Biochemist: What surface does this 67-residue minibinder cover on LptC, the periplasmic protein of the LPS export ABC transporter from Bacteroidota?

The target sequence: MKIKIILTMLSFAVLIACNTKDNRSFVPGIYINNTSGNYSIADDTLNIQASVGNRFTIERKTGFNLIRNGKKEKREHETESWNAILDEKIGVLTETKRGKSLIFYPDSNMLMIGKRVYKKLN

The starting binder: QEKKKKKKKKLMEKLEEAFYEMIDKRKKKRKAAKESGEGSDEDDDDFEFDFDIAAAMNELMAEIEAQ

Backbone model:
Amino acid sequence: MKIKIILTMLSFAVLIACNTKDNRSFVPGIYINNTSGNYSIADDTLNIQASVGNRFTIERKTGFNLIRNGKKEKREHETESWNAILDEKIGVLTETKRGKSLIFYPDSNMLMIGKRVYKKLN
Amino acid sequence: QEKKKKKKKKLMEKLEEAFYEMIDKRKKKRKAAKESGEGSDEDDDDFEFDFDIAAAMNELMAEIEAQ
């Protein structure tokens, strides 16, 4: 009676757990965010590569135009490299320079930093 | 509610001015450091990108306008 329902829920839980454990293989890749607003138009690219163990490197390249008085200014570029450590169980990569958290959503082919969504290429 | 709308517009204008002044100051500081040959790394370590600041400005102004 109740045992059959519990067994069914346990089987469903096992399937969910198997689907969520491969965060590490998803993480490497190129991730892109494109944003526009009244004060800027911008592209942000994260190139994430595996290193030793749960360590990763992230090369961040931005290109943006400041908007001032409705006018798009000259394109600017900024680059930065981060070292980061992955918590595989929760799918969070924490970069060591500023402590930013990159949260991975493999089922949606993306990651987030705060509210900023980066879609994975490939 | 014209008075409230005018106060909001004046606030947004002041925030815009402060934003552009901050961006211009940051660019001037980076340009000076680059020309002197001193470590531009110290600025990168301590501050966000101008991209991140502008993104935050976009979000702030959108929220104020929605009020």

Structural biologist: It covers several strands and their neighboring loops. There the target presents Tyr39, Phe64 and Leu66 among charged residues, including Arg60, Arg68, Glu76, Glu78 and Arg116. All the structures and binding effects here are computed, and confirming them would take experiments.

Biochemist: What does the mutation F47W do in the binder's loop?

Structural biologist: Affinity is expected to stay about the same. Phe47 has a backbone hydrogen bond with target Arg98, which tryptophan only grazes. The starting binder remains the working design.

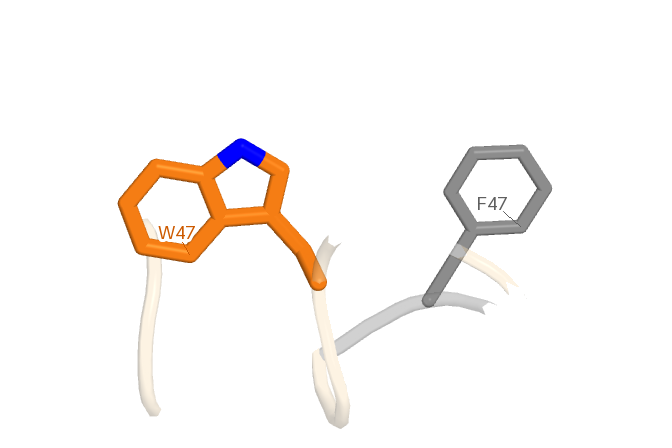
F47W, with the old side chain gray and the new one orange; target residues, blue in other close-ups, are too distant to appear. Dashes in these pictures mark polar contacts in a single prediction; the text follows the consensus of the predictions, so the two can differ.

Biochemist: And D24E, in the first helix?

Structural biologist: That is computed to be unfavorable. Asp24 forms a salt bridge with target Arg68, whereas glutamate finds no lasting partner, and binder Phe19 leaves target Tyr39. The charge is unchanged, so the extra length may fit less well. Asp24 stays.

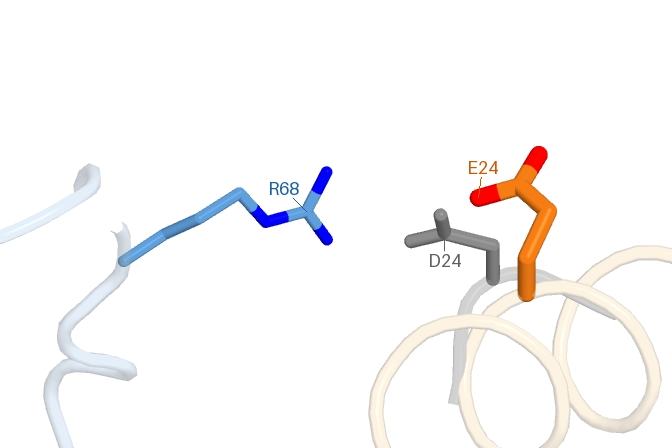
D24E beside target Arg68.

Biochemist: What about F19R with E48R?

Structural biologist: The pair is expected to reduce affinity and is dropped. Phe19 rests against target Tyr39 and Leu66, while Glu48 pairs with target Lys100. The candidate cannot be placed reliably, so lost hydrophobic packing and charge repulsion are only possible explanations.

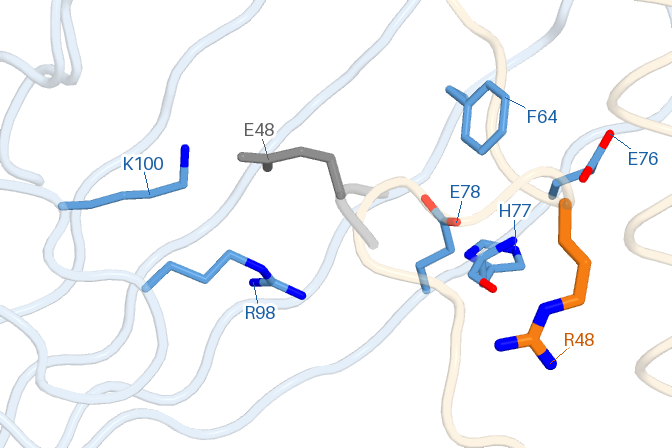
E48R overlaid on the earlier pose, near target Glu78, Arg98 and Lys100.

Biochemist: How does K27R with A55E fare?

Structural biologist: This candidate is expected to enhance affinity and becomes the working design. In the first helix, Arg27 keeps lysine's salt bridge to target Glu76, adds one to Glu73 and lies against Leu66, despite the nearby positive Arg68. In the third helix, Glu55 pairs with target Arg116, which alanine hardly reaches. Better charge matching probably helps, though neither mutation can be credited alone.

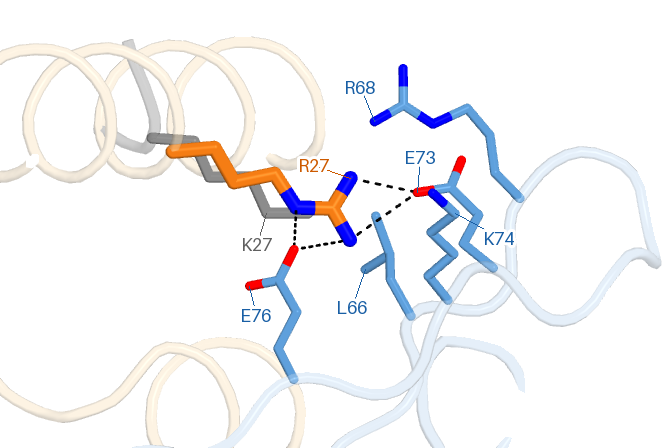
K27R among target Leu66, Arg68, Glu73 and Glu76.

Biochemist: What if D24E now comes with R30H?

Structural biologist: The combination is computed to be unfavorable, so neither is kept. Glu24 preserves the bridge to target Arg68 this time, but His30 loses arginine's bridges to target Glu76 and Glu78. A shorter, mostly neutral histidine plausibly suits that acidic patch less.

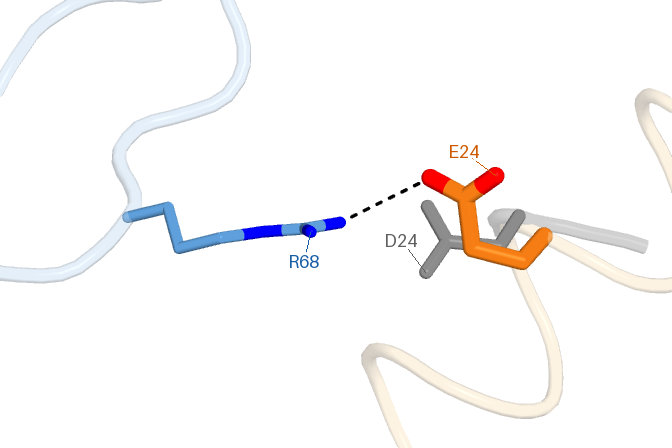
D24E with target Arg68.

Biochemist: And R26Q together with F51Y?

Structural biologist: They are expected to reduce affinity and are set aside. Gln26 gives up a faint contact with target Glu78. Tyr51 retains much of phenylalanine's packing, including on target Ala42 and Phe64, and hydrogen bonds to Asn33 and Thr35. Meanwhile the first helix loses some packing on target Tyr39, Leu66 and Glu76, which may outweigh those bonds.

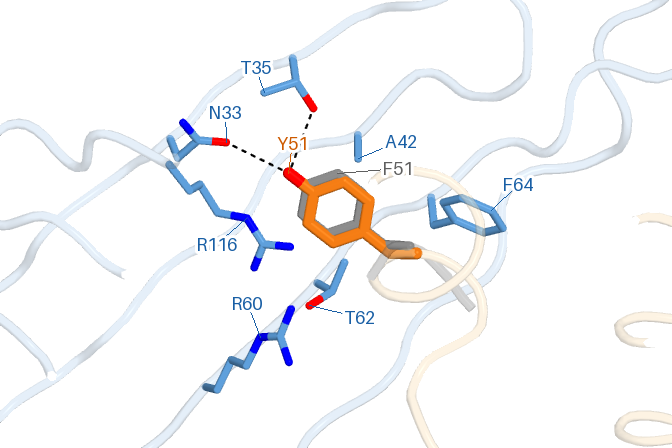
F51Y among target Asn33, Thr35, Ala42 and Phe64.

Biochemist: What happens with F19M and E55K?

Structural biologist: They are computed to be strongly unfavorable and are discarded. Met19 loses the ring's contacts with target Tyr39 and Leu66, and binder Glu16 and Tyr20 also let go of Tyr39. Lys55 hydrogen bonds to target Asn33 and Thr35 but forfeits the salt bridge to Arg116. Both the loosened grip and the charge reversal could contribute.

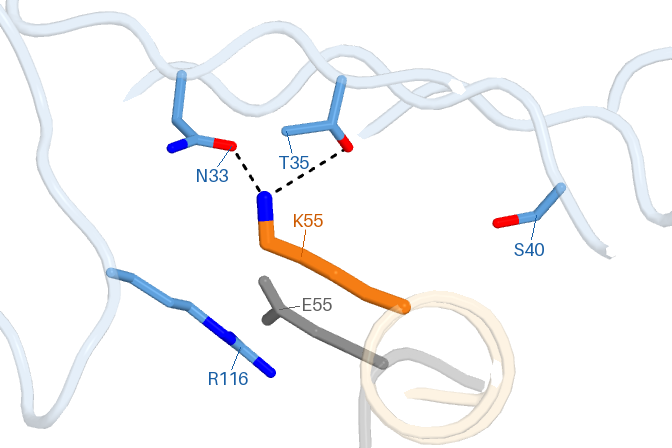
E55K near target Asn33, Thr35, Ser40 and Arg116.

Biochemist: How about E48G with D50E?

Structural biologist: The result is computed to be neutral, and the working design stands. Gly48 loses the bridge to target Lys100. Glu50 keeps aspartate's contact with target Phe64 and its backbone bond to Glu78, but its charge no longer crowds Glu76 and Glu78. Loss and relief may cancel.

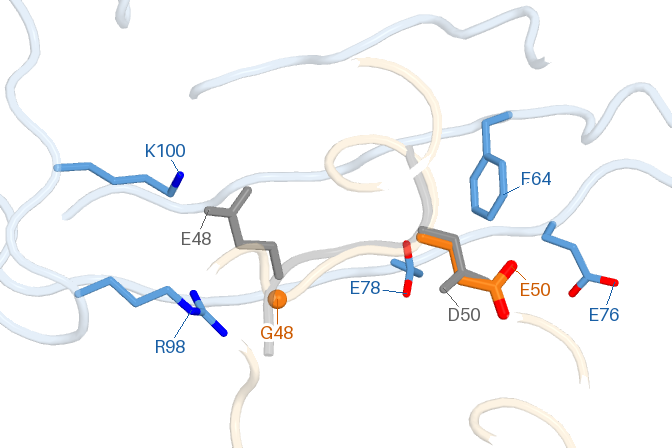
D50E and E48G with target Phe64, Glu76, Glu78, Arg98 and Lys100.

Biochemist: What do Y20L and F49D do together?

Structural biologist: They are expected to reduce affinity sharply, and neither is retained. Tyr20 touches target Tyr39, Leu66 and Arg68 and hydrogen bonds to the Ile67 backbone. Phe49 lies across strands bearing target Glu78 and Glu80. Aspartate might be repelled there, and leucine cannot supply tyrosine's hydroxyl, but no dependable arrangement emerges to check either idea.

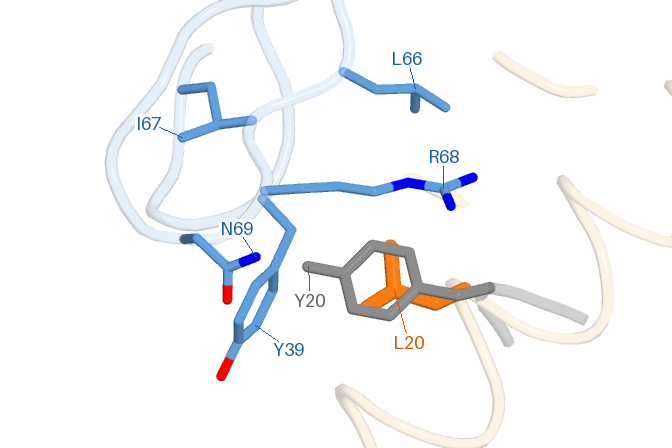
Y20L near target Tyr39, Leu66, Ile67 and Arg68.

Biochemist: And F49P alone?

Structural biologist: It is computed to be favorable and joins the working design. Proline trades phenylalanine's broad contact for a smaller one with target Glu80 and Arg98. Binder Phe51 regains a backbone hydrogen bond with target Glu78, and binder Glu55 gains a hydrogen bond to target Ser40. Proline's rigidity may shape the loop leading into the third helix.

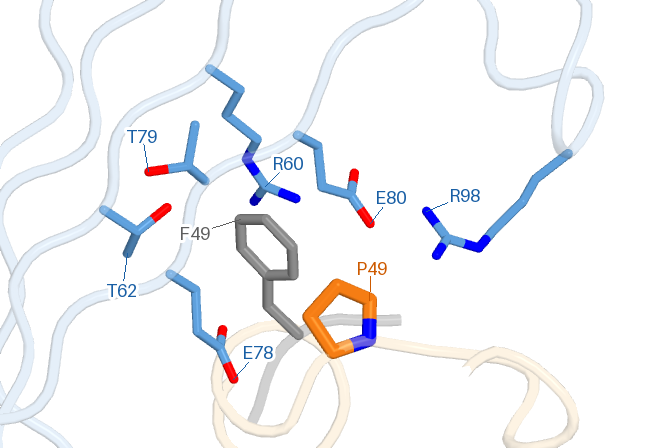
F49P beside target Arg60, Thr62, Glu78, Glu80 and Arg98.

Biochemist: What follows from F51M with D52N?

Structural biologist: Little change in affinity is expected, so they are not adopted. Methionine keeps most of the ring's packing, on target Ala42, Thr62 and Phe64. Asn52 replaces salt bridges to target Arg60 and Arg116 with a hydrogen bond to Arg60. The contacts don't explain why that costs so little.

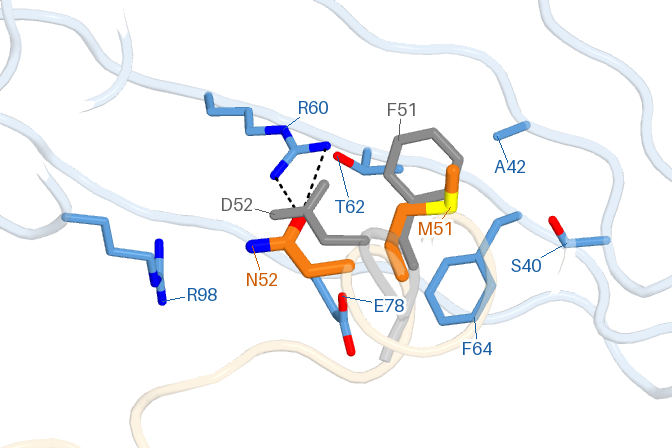
F51M and D52N near target Ala42, Arg60, Thr62 and Phe64.

Biochemist: And F51R with A54T?

Structural biologist: This candidate is computed to be much less favorable and is dropped. Arg51 only brushes target Arg116, losing the packing around Phe64 and the backbone bond to Glu78. Thr54, like alanine, scarcely meets the target. A long positive side chain probably sits poorly near the target's arginines, though it is not tested alone.

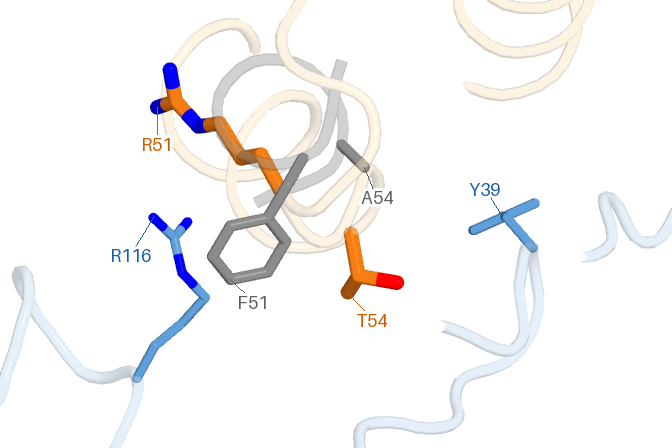
F51R and A54T, with the old binder overlaid on the new pose, near target Tyr39 and Arg116.

Biochemist: What about D50M with F51A?

Structural biologist: These are expected to enhance affinity, and both enter the working design. Met50 removes a negative charge beside target Glu76 and Glu78. Ala51 gives up contacts with target Ala42, Asp44 and Thr62, yet both positions still touch Phe64 and keep backbone bonds with Glu78. Binder Arg30 also gains a bridge to that glutamate. Reduced repulsion may outweigh the lost packing, but the mutations' shares are unresolved.

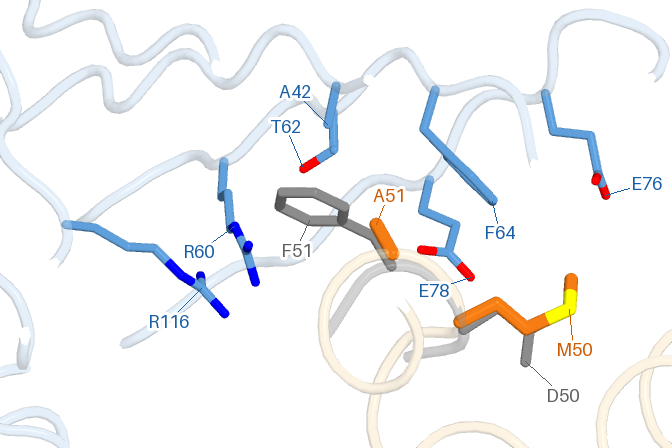
F51A and D50M among target Ala42, Thr62, Phe64, Glu76 and Glu78.

Biochemist: How do Y20F and M57F compare?

Structural biologist: They are computed to be roughly neutral and are left out. Phe20 still meets target Tyr39 and Arg68 but loses its hold on Ile67, including the hydrogen bond. Phe57 rests on target Tyr39 as methionine does.

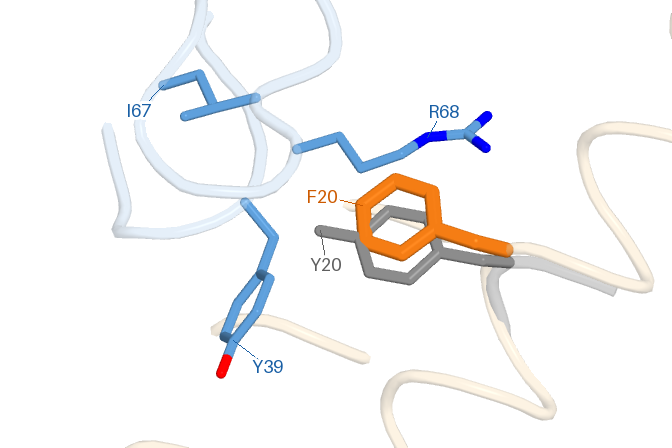
Y20F beside target Tyr39, Ile67 and Arg68.

Biochemist: And K3L, early in the first helix?

Structural biologist: No real shift in affinity is expected. Neither side chain engages the target consistently, and Lys3 stays.

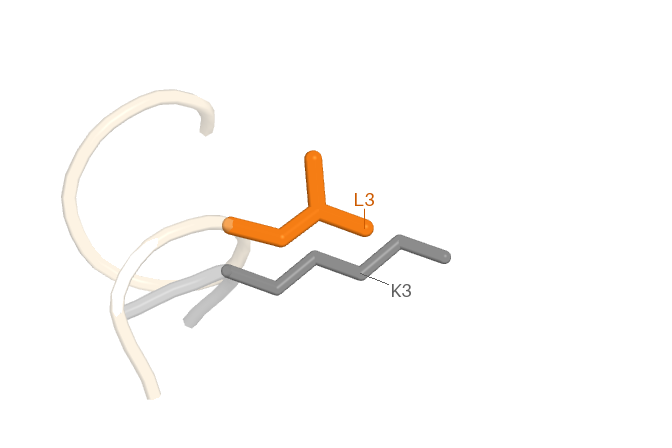
K3L, with no target residue near enough to draw.

Biochemist: What comes of R30Y with D52Y?

Structural biologist: They are expected to reduce affinity and are not kept. Tyr30 loses the bridge to target Glu78. Tyr52 hydrogen bonds to target Arg60 and gains packing that includes Trp82 and Lys100, but sacrifices the bridges to Arg60 and Arg116. The added packing apparently fails to repay the lost charge pairs.

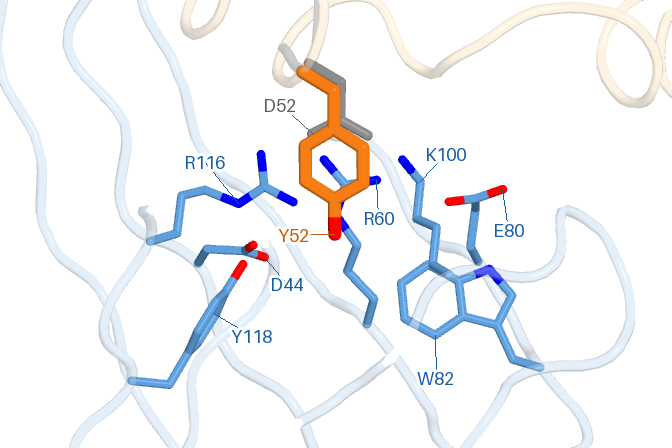
D52Y among target Arg60, Trp82, Lys100 and Arg116.

Biochemist: What does D41E do in the second helix?

Structural biologist: It is computed to make little difference, so Asp41 remains. Neither residue holds a target contact, although binder Asp52 picks up a bridge to target Lys100.

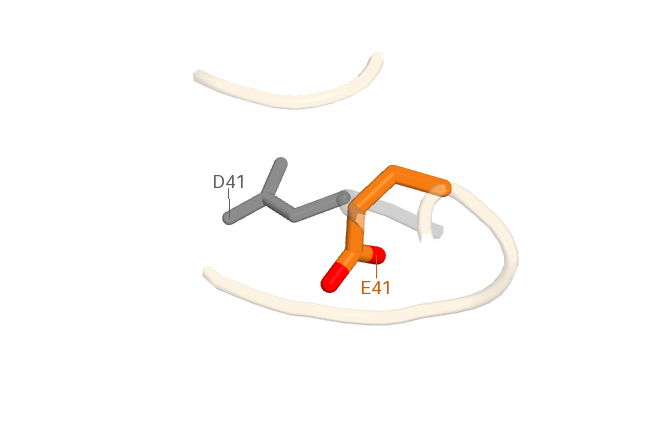
D41E, with no target residue within drawing range.

Biochemist: And P49R with A54V?

Structural biologist: That pair is computed to be unfavorable and is set aside. Arg49 loses proline's contact with target Glu80. Val54 presses against target Tyr39, which alanine only skims, while binder Phe19 and Tyr20 come off it. A looser loop or crowding by valine could be responsible, despite new salt bridges elsewhere.

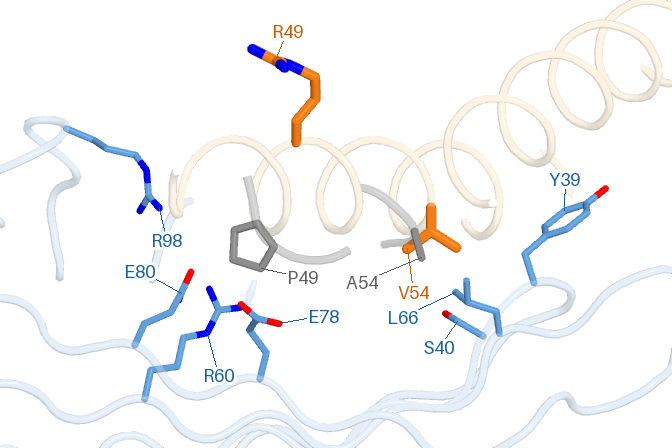
A54V and P49R near target Tyr39, Leu66, Glu80 and Arg98.

Biochemist: Which design comes out best overall?

Structural biologist: The one carrying K27R, F49P, D50M, F51A and A55E. It is computed to be far more favorable than the start, with a confidently predicted interface.

Its sequence: QEKKKKKKKKLMEKLEEAFYEMIDKRRKKRKAAKESGEGSDEDDDDFEPMADIAEAMNELMAEIEAQ

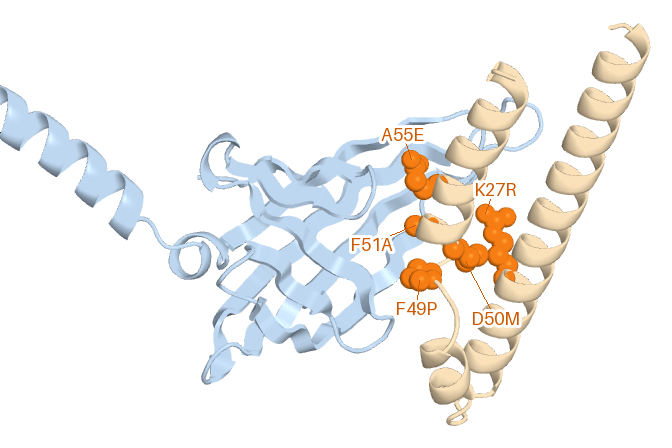
The final complex, with the target pale blue, the binder pale orange and the mutated side chains as orange spheres.

Biochemist: So what does this target want from a binder?

Structural biologist: The predictions favor aromatic and hydrophobic side chains around target Tyr39 and Leu66, supplied by binder Phe19, Tyr20, Ile23, Met57 and Met61, with hydrogen bonds from binder Glu16 and Asn58. They also favor matched charges: binder Asp24 at target Arg68, binder Arg27 and Arg30 facing target Glu73, Glu76 and Glu78, and acidic binder residues 52 and 55 near target Arg60 and Arg116, although asparagine at 52 appears tolerated.

Along the strands, they favor proline at binder position 49, followed by nonpolar residues at 50 and 51 that touch target Phe64 and keep backbone bonds with Glu78. Position 51 need not be large.

They argue against lengthening binder Asp24. On the less direct evidence of paired mutations, they also disfavor replacing binder Phe19 or Arg30, placing a charge at 49, or putting a positive residue at 51 or 55.